# Side-chain replacements in a nanobody against an Asgard TIGR04076 family protein

The landmark of this site was a phenylalanine on one of the target's strands, offering its ring to both CDR1 and CDR3 of the nanobody. The target was a TIGR04076 family protein from the Asgard group.

Target sequence: MRSKVKITVMKQFLPKDIFGHDYTLVSGKTVSSCSMKEGSEFISDGSGNKPEGFCPHAWNSIFKDAHLLTWGGGYPETIGEGKSFGVCPDGLRPVIFKLERIKE

Starting nanobody: QVQLQESGGGLVQPGGSLRLSCAASGLRFLILLMGWFRQAPGKEREFVAMIVMQSGITDYADSVKGRFTISRDNGKNTVYLQMDSLKPEDTAVYYCAAIHVDPDSDDPSSVQLSWGQGTQVTVSS

All structures and binding effects here were computed, never measured. Numbering runs sequentially along each chain, without an antibody scheme.

Initially, binder L30, L32 and V101 surrounded that phenylalanine, target F85. CDR2 lay against target V87 and P89, while the framework covered target I18 and F19. Each mutant was compared with the best design so far, called the template.

## S55G + I57S

Let's talk about S55G + I57S in CDR2. It left predicted binding about the same. Neither serine nor glycine at 55 made a lasting contact, and shortening I57 gave up only a graze of target S61 and P89. The template stayed.

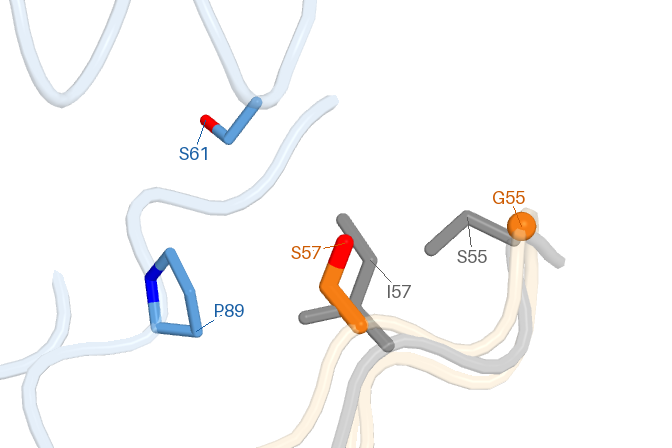
I57S and S55G near target S61 and P89, with old side chains gray, new ones orange and target residues blue. In every panel, a dashed line is a polar contact in that particular model; the discussion ignores those that don't recur across predictions.

## L32M + D59N

If you made L32M + D59N, predicted binding stayed put. In CDR1, methionine kept leucine's contacts with target F85 and I96 and added G86, suggesting room for a flexible hydrophobe. CDR2 position 59 remained marginal. Elsewhere, binder R45 gained a hydrogen bond to the target I18 backbone, while binder Q54 lost its packing against target Y75. Neither replacement was kept.

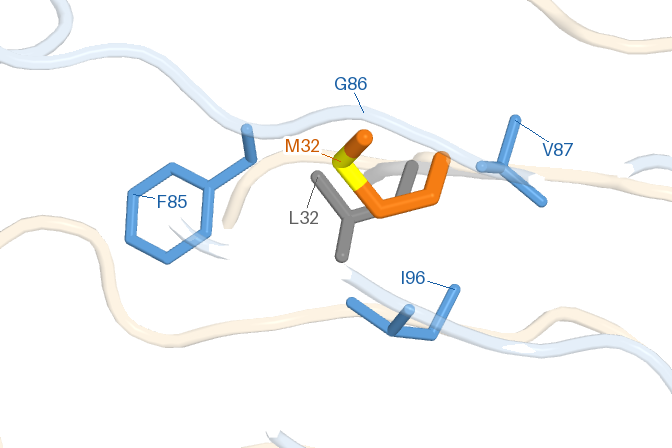
L32M beside target F85, G86, V87 and I96.

## R28K

With R28K made, the binder was predicted to bind about equally well. Neither basic side chain at this CDR1 position engaged the target steadily, and arginine stayed.

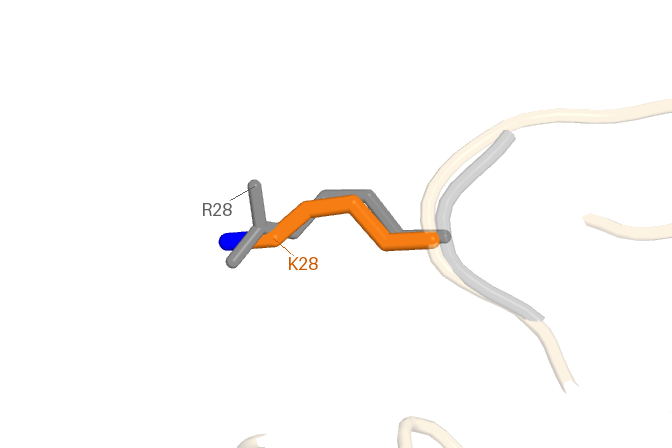
R28K, with no target residue near enough to draw.

## L33Y + D106R

After L33Y + D106R, the modelled hold was far looser than the template's, with no reliable pose. CDR1's L33 had brushed target V87, P89 and P94, and CDR3's D106 had formed a salt bridge with target K98. Tyrosine may have been too bulky, or arginine repelled by that lysine. Both were dropped.

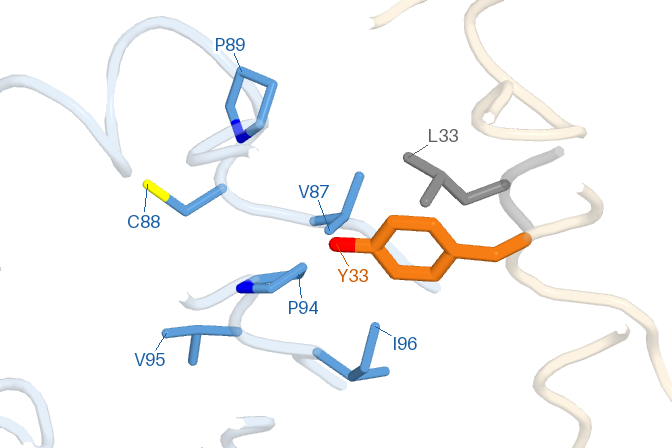
L33Y among target V87, P89, P94 and I96.

## D107Q

Adding D107Q made no real difference to predicted binding. Aspartate and glutamine both just skimmed target M10, so this CDR3 charge apparently mattered little. The template stood.

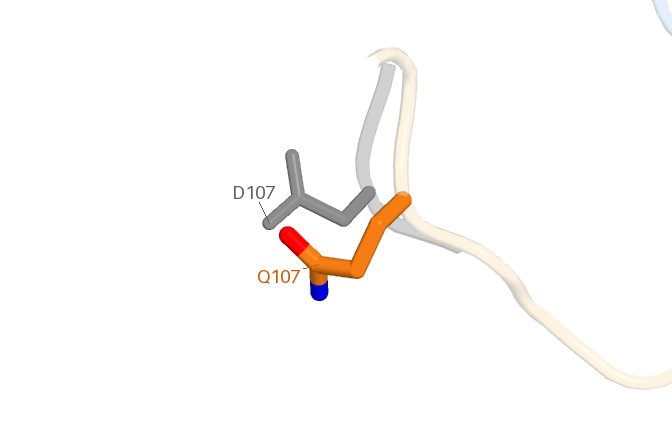
D107Q, with no target residue within drawing range.

## S55N + V111I

Now for S55N + V111I. It helped predicted binding and became the template. Where serine had made no steady contact, N55 hydrogen-bonded to the side chain and backbone of target S61. In CDR3, I111 kept valine's packing against target M10, K11, F13 and I96 and added a backbone hydrogen bond to K11. Binder P108 also settled against target M10. Longer reach plausibly helped, but neither replacement was tested alone.

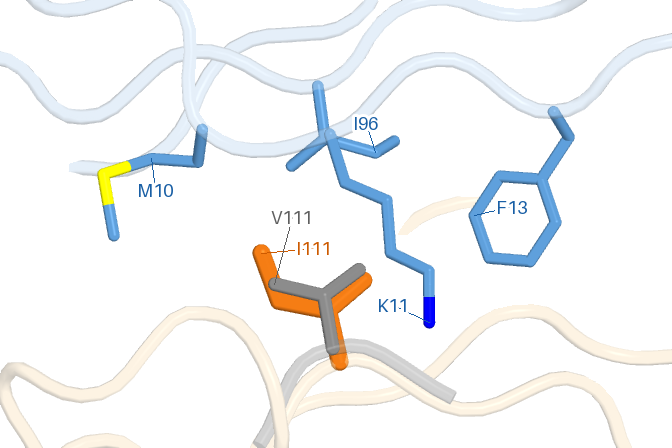
V111I against target M10, K11, F13 and I96.

## I57Y + I99R

If you made I57Y + I99R, predicted binding fell sharply. The mutant could not be placed with confidence and was discarded. I57 had rested on target S61 and P89, and CDR3's I99 on target F13, P94 and I96. Pushing a charge into that greasy patch was the likelier problem, though tyrosine's bulk could have contributed.

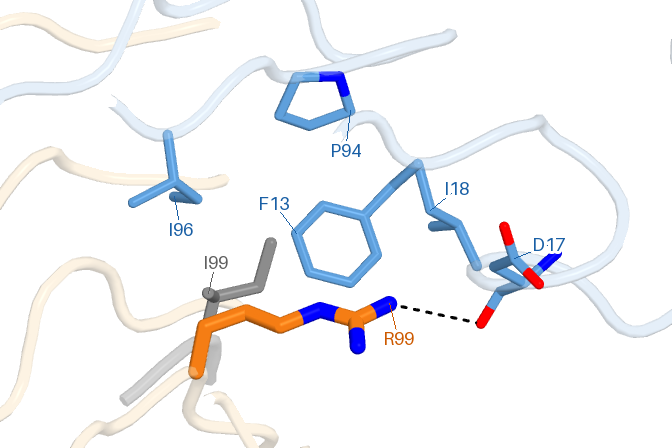
I99R near target F13, I18, P94 and I96.

## N55R + V101M

With N55R + V101M, the binder was expected to bind about as well as the template. Arginine traded the hydrogen bonds to target S61 for packing against K64 and D65 and a salt bridge to D65, perhaps an even exchange. Methionine lay on target F85 as valine had. Neither carried forward.

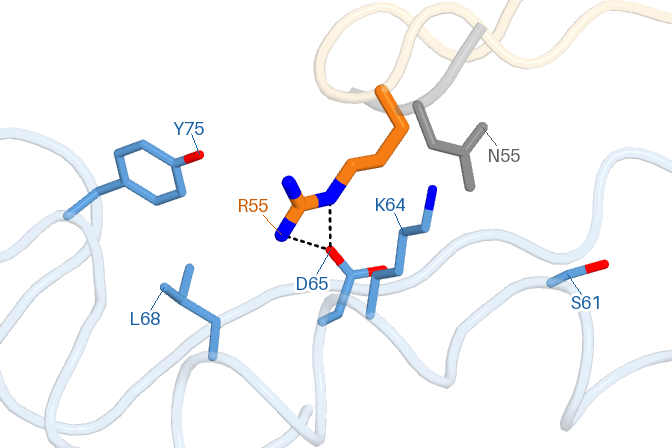
N55R near target S61, K64 and D65.

## V52D

After V52D, the predicted grip was far looser than the template's, and no dependable pose emerged. This CDR2 valine had sat against target V87 and P89. Aspartate would probably have had to shed water there with no polar partner in return. Valine stayed.

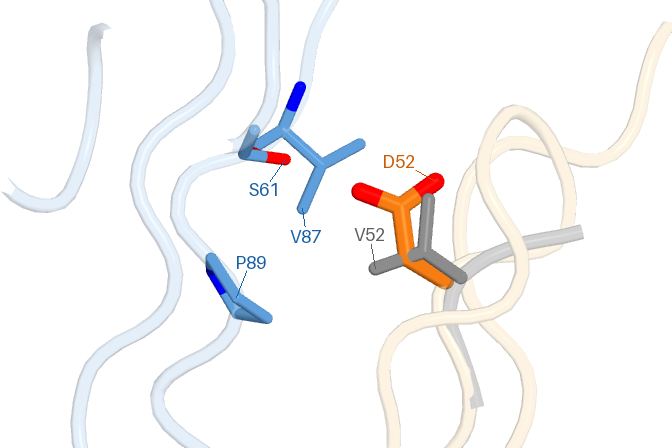
V52D laid onto the earlier pose, near target S61, V87 and P89.

## D106N

Adding D106N left computed binding essentially unchanged. The salt bridge with target K98 became a hydrogen bond, suggesting that a neutral polar partner was enough. The template retained aspartate.

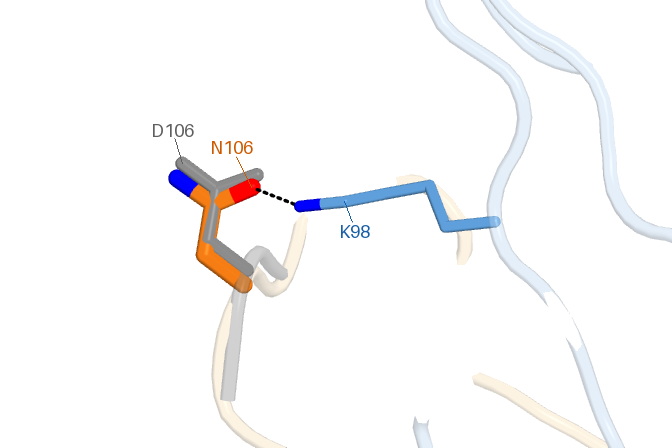
D106N beside target K98.

## L32K + P108F

Let's take L32K + P108F. It hurt predicted binding badly, leaving no trustworthy pose. Lysine put a charge where leucine had met target F85 and I96, while phenylalanine replaced a proline that touched target M10 and may have braced CDR3. Either could have been responsible, and neither was kept.

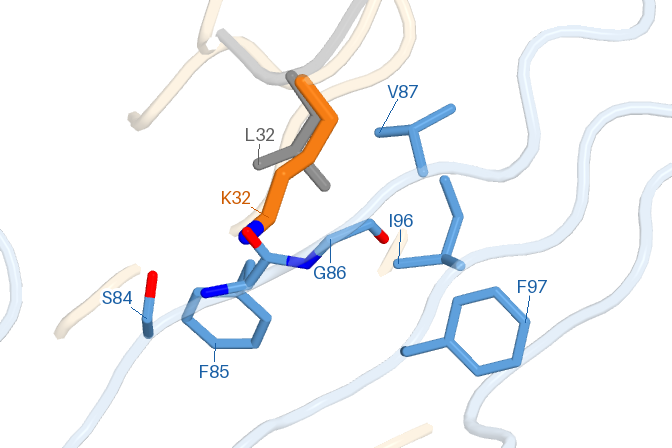
L32K laid onto the earlier pose, near target F85, V87 and I96.

## L30I

If you made L30I, predicted binding held level. The CDR1 contact shifted from target I79 to neighboring T78, suggesting some freedom of shape along this loop. Leucine remained.

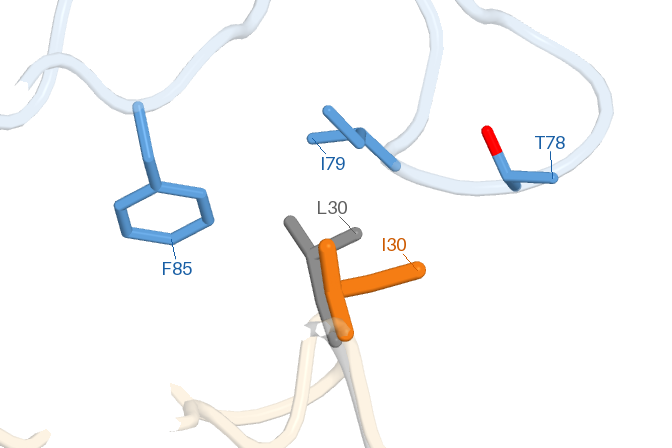
L30I beside target T78, I79 and F85.

## Q54W + I99N

With Q54W + I99N, the binder was predicted to bind far worse. No convincing pose formed, and the pair was dropped. Q54 had only grazed target D65 and Y75, and tryptophan may have crowded that space. Asparagine at 99, like arginine earlier, probably suited the nonpolar target F13, P94 and I96 poorly.

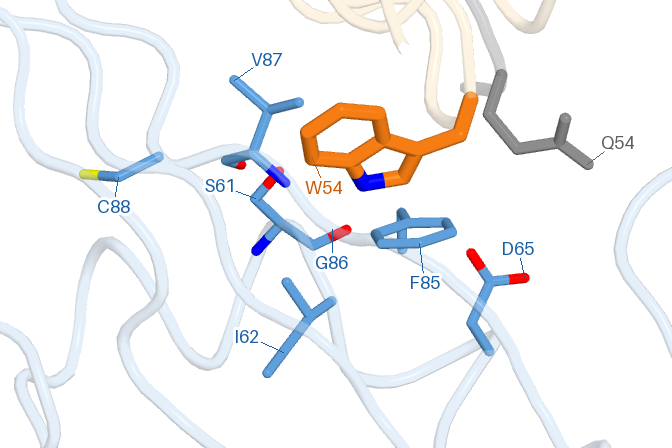
Q54W laid onto the earlier pose, near target D65, F85 and V87.

## Q54L

After Q54L, the modelled binder held on more tightly than the template did. Glutamine's light touch on target D65 and Y75 gave way to leucine packed against target Y75 and F85. A nonpolar side chain in this part of CDR2 likely suited those rings better. Binder L30 also regained target F85, and binder N55 gained a hydrogen bond to target D65. This mutant became the template.

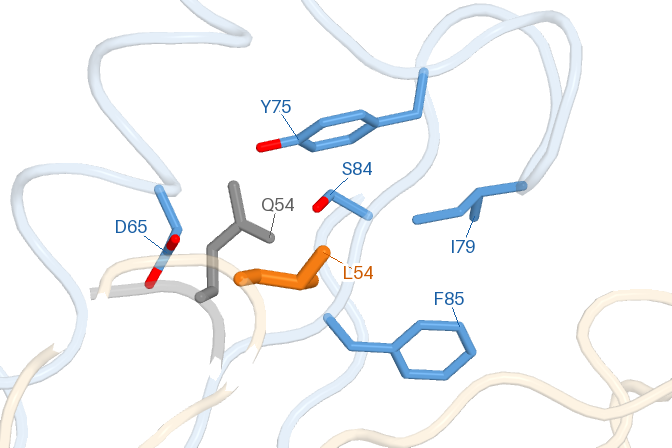
Q54L near target D65, Y75, I79 and F85.

## L33K + V101N

Adding L33K + V101N made predicted binding much weaker, with no settled pose. In the template, L33 lay against target V87 and P94, and V101 against target F85. Both replacements brought polar groups to hydrophobic surfaces, a plausible cost that could not be apportioned between them. The template stayed.

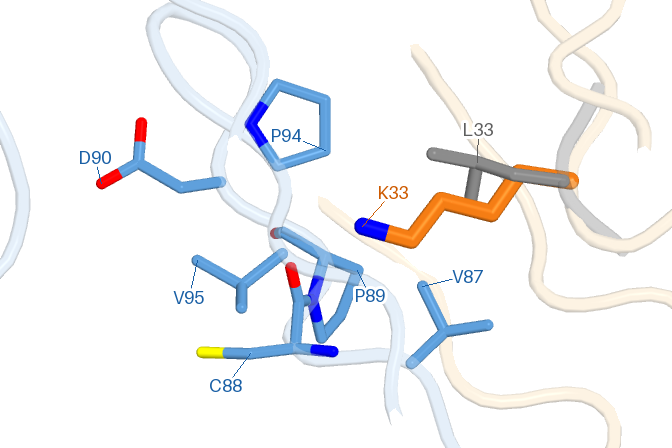
L33K laid onto the earlier pose, near target V87, P89 and P94.

## R28G

Let's talk about R28G. It hardly changed predicted binding and was not adopted. Position 28 still had no steady partner. A hydrogen bond appeared between framework E44 and target H21, without evident benefit.

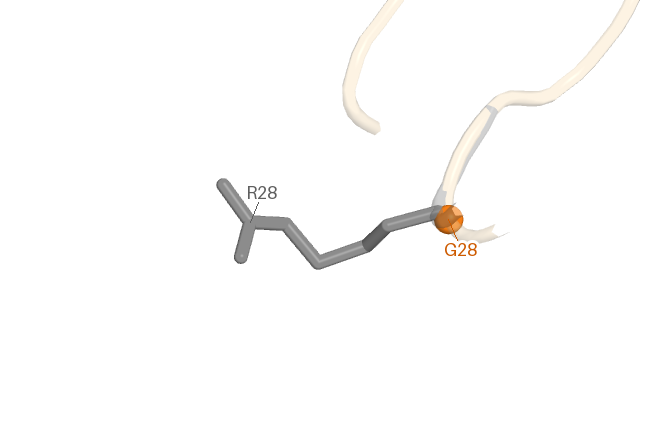
R28G, with no target residue close enough to show.

## V52F + D59S

If you made V52F + D59S, predicted binding dropped steeply. Phenylalanine kept target V87 but lost P89, reaching D65 and G86 instead. Serine moved position 59's hydrogen bond from the backbone of target G91 to that of P89. These contacts alone did not explain so large a loss, though the ring may have been oversized. Both were discarded.

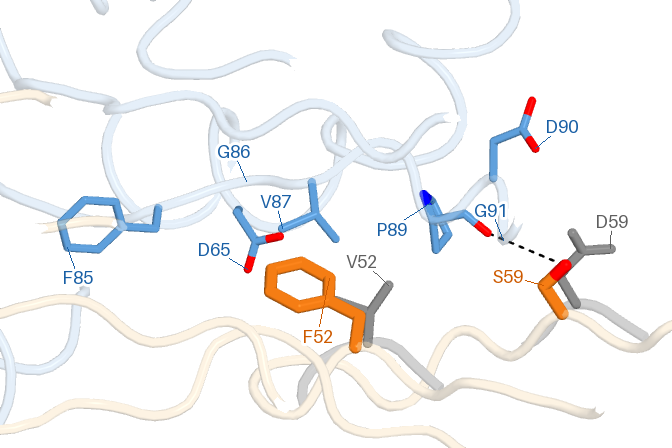
V52F and D59S near target D65, V87, P89 and G91.

## L32I + N55E

With L32I + N55E, the binder was expected to bind much worse. Isoleucine retained target F85 and I96 and added V87. Glutamate lost asparagine's hydrogen bonds to target S61 and D65, gaining a salt bridge to K64 but sitting near the negative D65. Binder D59 also lost its bond to target G91, while binder P103 picked up target I79. Charge repulsion was a reasonable suspect, although isoleucine's branching could not be excluded. Neither was kept.

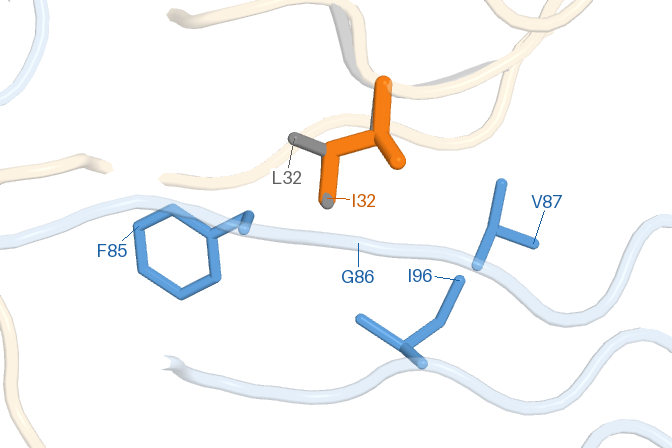
L32I beside target F85, G86, V87 and I96.

## The design with Q54L + N55 and I111 in place

The best design carried Q54L + S55N + V111I and was predicted to bind far better than the start, with a confidently modelled interface.

Final sequence: QVQLQESGGGLVQPGGSLRLSCAASGLRFLILLMGWFRQAPGKEREFVAMIVMLNGITDYADSVKGRFTISRDNGKNTVYLQMDSLKPEDTAVYYCAAIHVDPDSDDPSSIQLSWGQGTQVTVSS

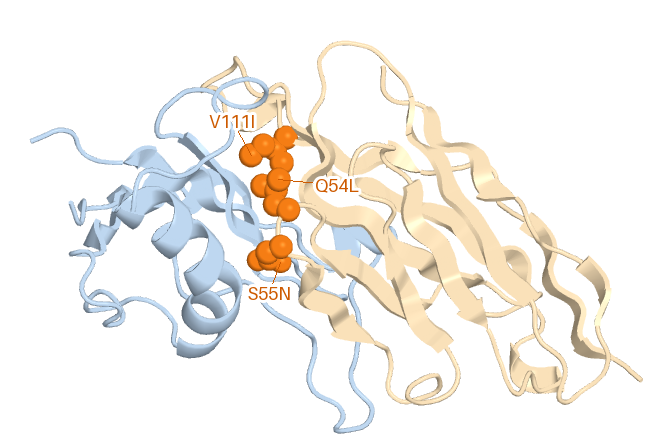
The final complex, target pale blue and binder pale orange, with side chains that differ from the start as orange spheres.

## What this target wanted

The predictions favored medium-sized hydrophobic side chains over the target's strands and adjoining loops. Binder L30, L32, L54 and V101 gathered around target F85, with leucine at 54 the only gain traced to a single replacement. Binder L33 and V52 covered target V87, binder I99 and I111 covered target F13 and I96, and framework F37 and W115 met target I18.

At the rim, the models favored polar partners: asparagine at 55 for target S61 and D65, with arginine apparently tolerated, and aspartate or asparagine at 106 for target K98. Replacements at binder 28 and 107 made little difference.

The clearest thing to avoid was aspartate at binder 52. Paired replacements also argued, less directly, against charged or polar side chains at 32, 33, 99 and 101, large rings at 33, 52 and 54, and like charges facing target D65 or K98.